# Substitutions in a nanobody against a Chloroflexota esterase-like protein

A surface that mixes oily side chains with acidic groups and exposed backbone poses a chemical problem: a binder must cover the nonpolar parts while replacing the hydrogen bonds that the polar parts make with water. Here that surface belongs to a phospholipase/carboxylesterase/thioesterase domain-containing protein from Chloroflexota, and the binder is a 119-residue nanobody.

Target sequence: MKAKQIQGRSLLYLAIEPDDFSPDNPLPLIILLHGFGASMADLASLSMAFKSEGYVFVFPNAPIPIQVGPGLSGYAWTPPRESGSDTEDSEERAEEALDTLFEEVMERYNVEPGNVLLGGFSQGGMMSYRCGLIRPDLFAGLIIMSSRVSSPDAIRDRLPEDRSQPIFVSHGTSDMMIPISGGRDSRDFLEAEGYTFEYHEYPMGHEITQQVLDDMVAWTNNVLPPGGQD

Starting nanobody: EVQLVESGGGLVQPGGSLTLSCAASGSSISGYIMAWYRQAPGKKRELVAGINSNGVTLYMDSVKGRFTISRDNAKNSVYLQMNSLRAEDTAVYYCAAKPFGSAALGHYWGQGTLVTVSS

All structures here are modelled, and all binding effects are predicted from them rather than measured. Each mutant is built on the template, the best design so far, and compared with it. Numbering runs sequentially along each chain, and CDR1 to CDR3 are the nanobody's variable loops.

## Phe100 to Tyr, Leu105 to Ser

The first mutant puts tyrosine in place of Phe100 and serine in place of Leu105, both in CDR3. Their original contacts are unknown because the starting nanobody cannot be placed reliably. The predicted verdict is an improved binder, which becomes the template.

Tyr100 rests against target Leu213, while Ser105 finds no lasting partner. An aromatic ring suits that nonpolar neighbour, and shedding a possibly exposed leucine may also help.

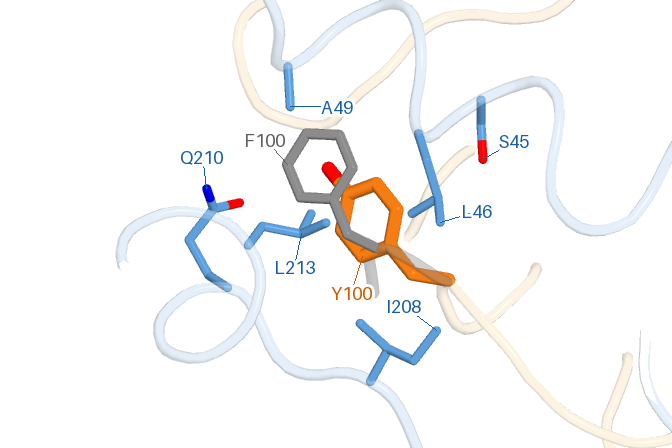
Tyrosine in place of Phe100, with the old side chain gray, the new one orange and target residues, including Leu46, Ile208 and Leu213, blue. Each close-up shows one of several predicted models, with close polar atoms joined by dashes; the description keeps to bonds found in a majority of the models.

## Gly101 to Trp, Ser102 to Tyr

Tryptophan goes in place of Gly101, which grazes target Ile208, and tyrosine in place of Ser102, which brushes target Asp42, Phe121 and His206. By the model's reckoning, this mutant is a weaker binder, so the template stays.

Both new residues form backbone hydrogen bonds with target Ile208, and Tyr102 bonds to target Asp42. However, binder Leu47 and Val56 lose target Ala41 and Met48, respectively, suggesting that the bulkier loop fits at the expense of other regions.

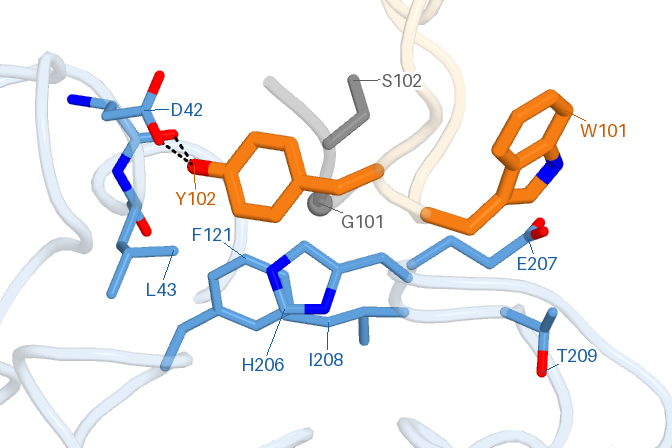
Tryptophan at 101 and tyrosine at 102 near target Asp42, Phe121 and Ile208, with the old binder overlaid on the new pose.

## Tyr59 to Gln, Ala104 to Asn

This mutant has glutamine in place of CDR2's Tyr59, whose backbone pairs with target Ala3, and asparagine in place of Ala104, which skims target Gly37 and Ala38. Think of the pair as a predicted downgrade to binding, and neither is kept.

Gln59 preserves the backbone bond, but Asn104 has no stable partner. Binder His107 loses its hydrogen bond to target Asp42 and binder Leu47 leaves target Ala41, which may explain the decline.

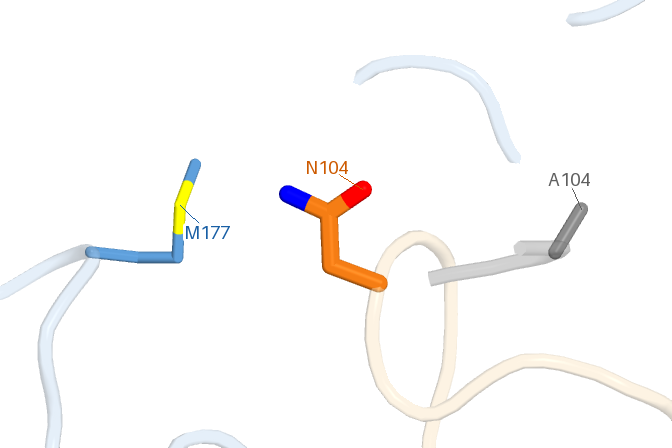
Asparagine in place of Ala104 near target Met177, with the old binder overlaid on the new pose.

## Lys98 to Arg, His107 to Phe

Arginine goes in place of Lys98, which lightly meets target Ala41 and Asp42, and phenylalanine in place of His107, which hydrogen-bonds to that aspartate. Put simply, the nanobody is expected to stick far less tightly, and the template stands.

The mutant cannot be positioned with confidence. Phenylalanine's ring cannot replace histidine's hydrogen bond, a plausible cost, though the larger arginine may contribute.

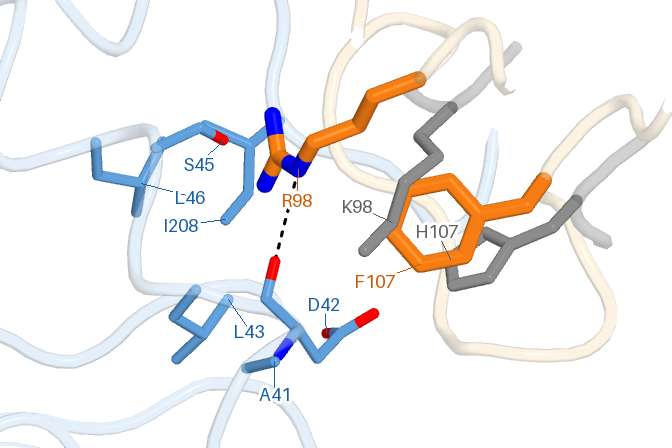
Arginine at 98 and phenylalanine at 107, with target Ala41, Asp42 and Ser45.

## Ala103 to Pro, His107 to Tyr

Here proline stands in place of Ala103, which has no regular contact, and tyrosine in place of His107, the partner of target Asp42. This mutant probably binds far better, the model predicts, and it becomes the template.

Tyr107 keeps the hydrogen bond, and Pro103 grazes target Ala38 and Asp42. In the binder's framework, Lys44 now leans on target Gly71 and Arg45 pairs backbones with it, while binder Leu58 reaches target Ala44. Proline may stiffen CDR3, and tyrosine's longer reach may let the framework settle, but their effects cannot be separated.

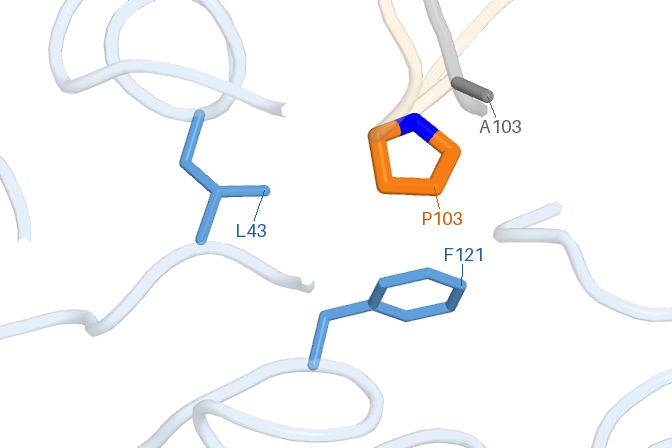
Proline in place of Ala103 near target Leu43 and Phe121, with the old binder overlaid on the new pose.

## Asn52 to Pro, Ser105 to Asn

Proline goes in place of CDR2's Asn52, which lies against target Met48 and hydrogen-bonds to its backbone, and asparagine in place of the unengaged Ser105. The computed verdict is a badly impaired binder, so both are dropped.

Asn105 gains a bond to the backbone of target Val68. Pro52 still touches target Met48 but cannot donate a hydrogen bond and may distort CDR2, which probably outweighs that gain.

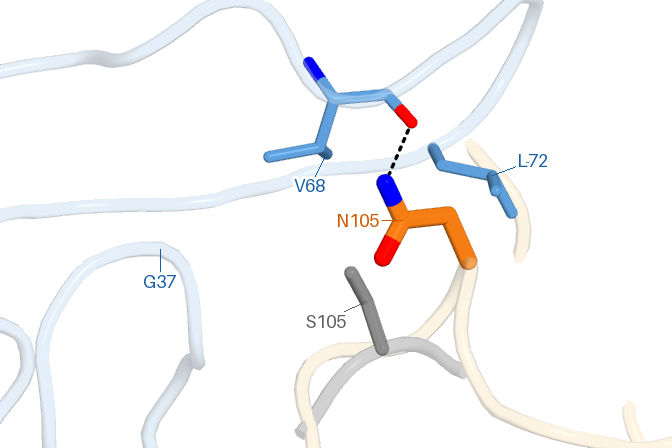
Asparagine in place of Ser105, with target Gly37, Val68 and Leu72.

## Lys98 to Gly, Ala104 to Ser

This mutant puts glycine in place of Lys98, which brushes target Ala41, Asp42 and Ser45, and serine in place of Ala104, which skims the same aspartate. The model reckons it a much weaker binder than the template, which remains.

Ser104 hydrogen-bonds to target Asp42, but Gly98 holds nothing, and binder Lys44 and Arg45 release target Gly71 and Leu72. Removing lysine may loosen the base of CDR3, or the new bonding may tilt the nanobody.

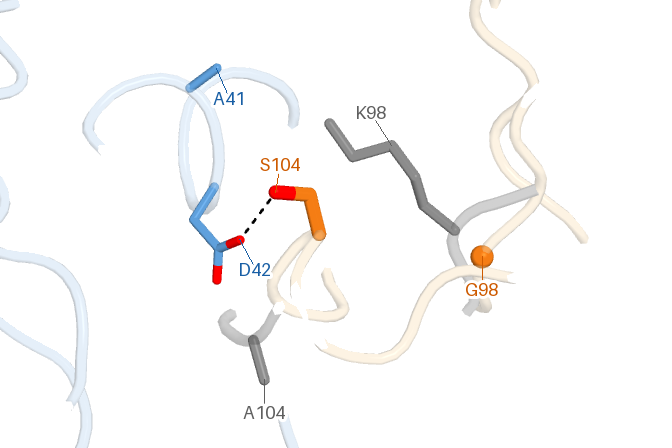
Glycine at 98 and serine at 104 near target Ala41 and Asp42, with the old binder overlaid on the new pose.

## Tyr100 to Trp, Tyr107 to Ala

Tryptophan goes in place of Tyr100, which rests on target Leu213, and alanine in place of Tyr107, which bonds to target Asp42. Consider this a large downgrade in predicted binding, leaving the template unchanged.

No dependable arrangement of the complex emerges. Alanine removes the hydrogen-bonding group, and tryptophan may be too bulky, so either could be responsible.

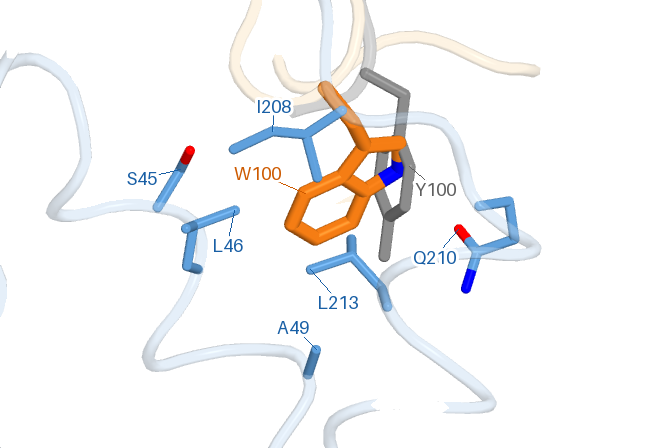
Tryptophan in place of Tyr100, with target Leu46, Ile208 and Leu213.

## Leu58 to Trp, Tyr107 to Asn

Next come tryptophan in place of Leu58, nestled among target Met1, Ile16, Ala44 and Met48, and asparagine in place of Tyr107, the partner of target Asp42. In short, the modelled nanobody sticks much less tightly, and neither is retained.

Its placement is again uncertain. Tryptophan may overfill a nonpolar patch that leucine fits, while asparagine may be too short to reach the aspartate.

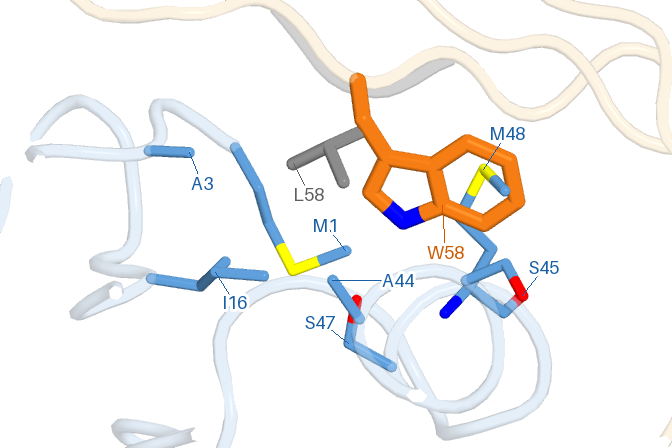
Tryptophan in place of Leu58, overlaid on the earlier design's pose near target Met1, Ile16, Ala44 and Met48.

## Thr57 to His, Lys98 to Asn

Histidine goes in place of Thr57, which grazes target Met1 and Met48, and asparagine in place of Lys98, which skims target Ala41, Asp42 and Ser45. The prediction is that this mutant probably binds far worse, so the template holds.

His57 brushes only target Met1, and Asn98 hydrogen-bonds to target Ser45. The framework loses target Gly71 and Leu72, as it does in the glycine mutant, hinting that Lys98 helps orient the nanobody.

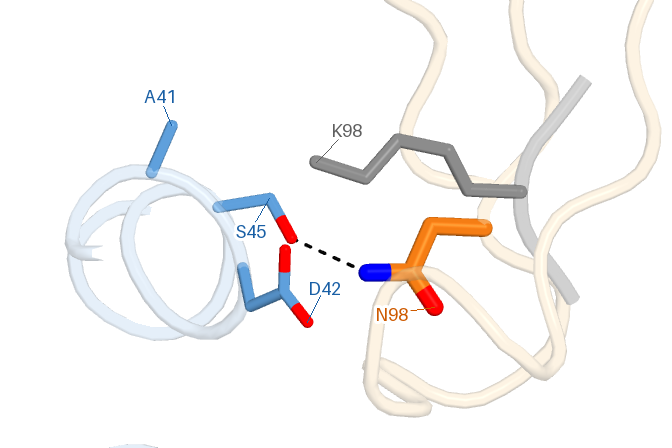
Asparagine in place of Lys98, with target Ala41, Asp42 and Ser45.

## Ile33 to Val, Gly106 to Asn

This mutant carries valine in place of CDR1's Ile33, which sits against target Ser45, and asparagine in place of Gly106, which has no lasting contact. The modelled verdict is an improved binder, and both join the template.

Val33 still meets target Ser45, Asn106 stays unengaged, and binder Leu58 loses target Ala44. These contacts do not explain the gain.

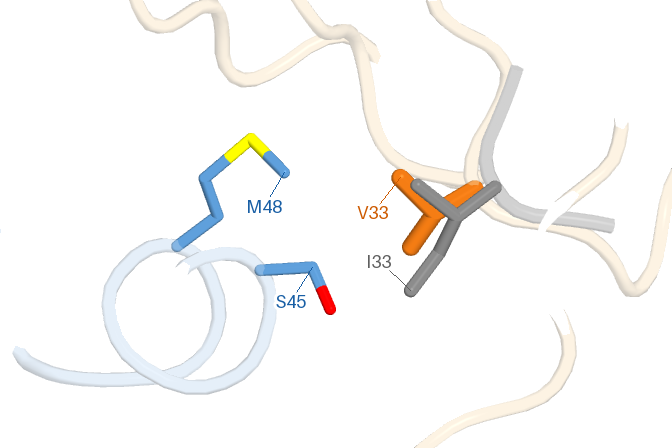
Valine in place of Ile33, with target Ser45 and Met48.

## Val33 to Leu, Pro103 to Tyr

Leucine goes in place of Val33, beside target Ser45, and tyrosine in place of Pro103, which now rests on target Ala38. By the model's estimate, this is a far weaker binder, and it is set aside.

Leu33 keeps the serine contact and Tyr103 reaches target Phe36, Gly37 and Met177. Binder Lys98 gains a salt bridge to target Asp42, but the framework leaves target Gly71 and Leu72. Trading proline's rigidity for bulk may shift the whole nanobody.

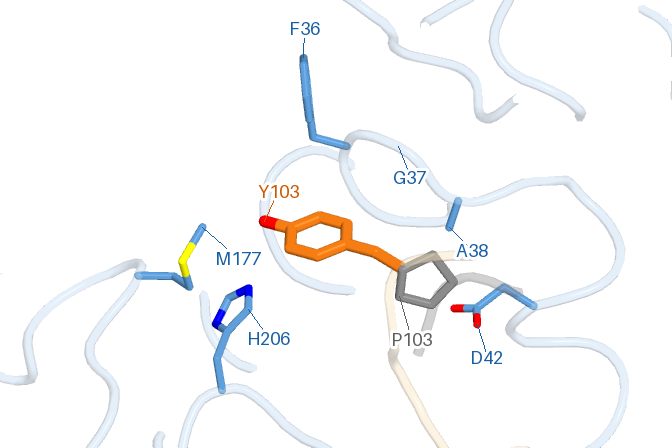
Tyrosine in place of Pro103, with target Phe36, Gly37 and Met177.

## Tyr100 to Phe, Ser102 to Thr

Phenylalanine returns in place of Tyr100, which lies against target Leu46, Ile208 and Leu213, with threonine in place of Ser102, which grazes target Asp42. Think of this as an expected downgrade to binding, so the template stays.

Phe100 keeps those nonpolar neighbours and adds target Ser45, while Thr102 makes only glancing contacts. Binder Pro103 slides from target Ala38 to Gly37, and binder Lys44 loses target Gly71. Either the missing hydroxyl or threonine's branching could nudge the loop.

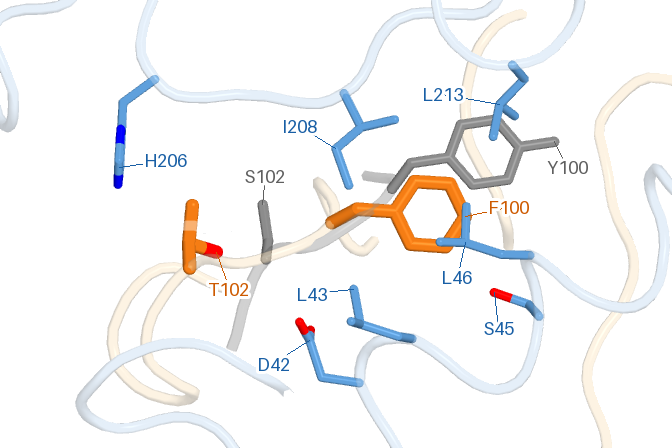
Phenylalanine at 100 and threonine at 102, with target Asp42, Leu46, Ile208 and Leu213.

## Asn52 to Asp, Tyr107 to Phe

Aspartate goes in place of Asn52, which bonds to the backbone of target Met48, and phenylalanine in place of Tyr107, which bonds to target Asp42. Put simply, the nanobody is predicted to hold on far less tightly, and both are discarded.

Each new residue stays near its partner but loses the hydrogen bond, and the framework slips from target Gly71. Both substitutions roughly preserve shape while removing a donor, suggesting that shape alone is insufficient at one or both positions.

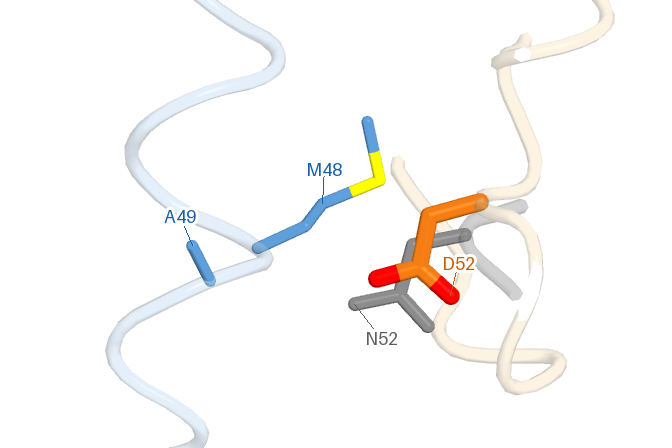
Aspartate in place of Asn52, with target Met48 and Ala49.

## Tyr100 to His, Ser102 to Thr

Histidine stands in place of Tyr100, amid target Leu46, Ile208 and Leu213, again with threonine in place of Ser102, near target Asp42. As modelled, this mutant probably binds far worse, and it is not adopted.

His100 merely skims target Ile208 and Gln210, Thr102 brushes target Glu207, and the framework loses target Gly71. The Phe100 mutant shares this threonine yet suffers less, so the extra cost points to histidine, probably too small and polar for this patch.

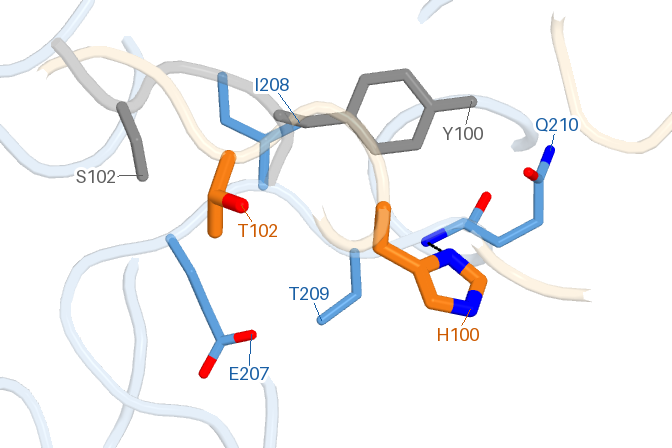
Histidine at 100 and threonine at 102 near target Glu207, Ile208 and Gln210, with the old binder overlaid on the new pose.

## Val56 to Glu, Tyr59 to Asn

Glutamate goes in place of Val56, which leans on target Met48, and asparagine in place of Tyr59, whose backbone pairs with target Ala3. The predicted verdict is an impaired binder, so neither is kept.

Both contacts survive, and binder Leu58 regains target Ala44, so the contacts offer no clear explanation. A charge beside methionine may be costly, as may losing the tyrosine ring.

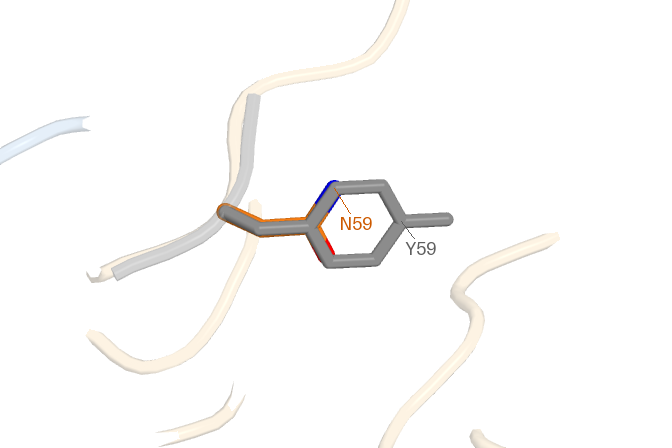
Asparagine in place of Tyr59, with no target residue near enough to draw.

## The resulting nanobody

The best design overall has valine in place of Ile33, tyrosine in place of both Phe100 and His107, proline in place of Ala103, serine in place of Leu105 and asparagine in place of Gly106. It is predicted to bind far better than the start, through a confidently modelled interface.

Final sequence: EVQLVESGGGLVQPGGSLTLSCAASGSSISGYVMAWYRQAPGKKRELVAGINSNGVTLYMDSVKGRFTISRDNAKNSVYLQMNSLRAEDTAVYYCAAKPYGSPASNYYWGQGTLVTVSS

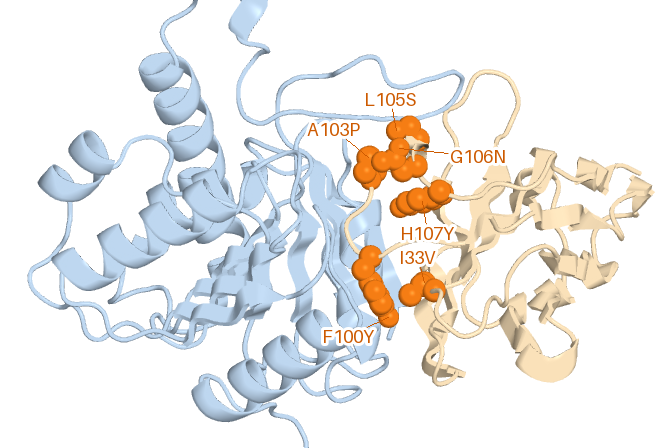
The final complex, with the target pale blue, the binder pale orange and the substituted side chains as orange spheres.

## What this target wants

In CDR3, the predictions favor tyrosine at 100 against target Leu46, Ile208 and Leu213, and a long hydrogen-bond donor such as tyrosine at 107 for target Asp42. They also favor lysine at 98, bonded to the backbone of target Ala41, and compact proline at 103. Elsewhere in the binder, they favor valine at 33 against target Ser45, and the donor Asn52 with nonpolar Val56 and Leu58 around target Met48. Backbone pairing joins binder Tyr59 and Asp61 to target Ala3, and binder Arg45 to target Gly71, while binder Lys64 forms a salt bridge with target Asp19.

Because the substitutions come in pairs, these preferences are mostly inferences. The predictions discourage removing the donors at 52 and 107, replacing Lys98 or Tyr59, putting histidine at 100, and crowding 58 or 101 to 103 with large rings. Above all, they favor keeping the whole interface seated, since mutants that gain a loop contact while the framework leaves target Gly71 consistently fare worse.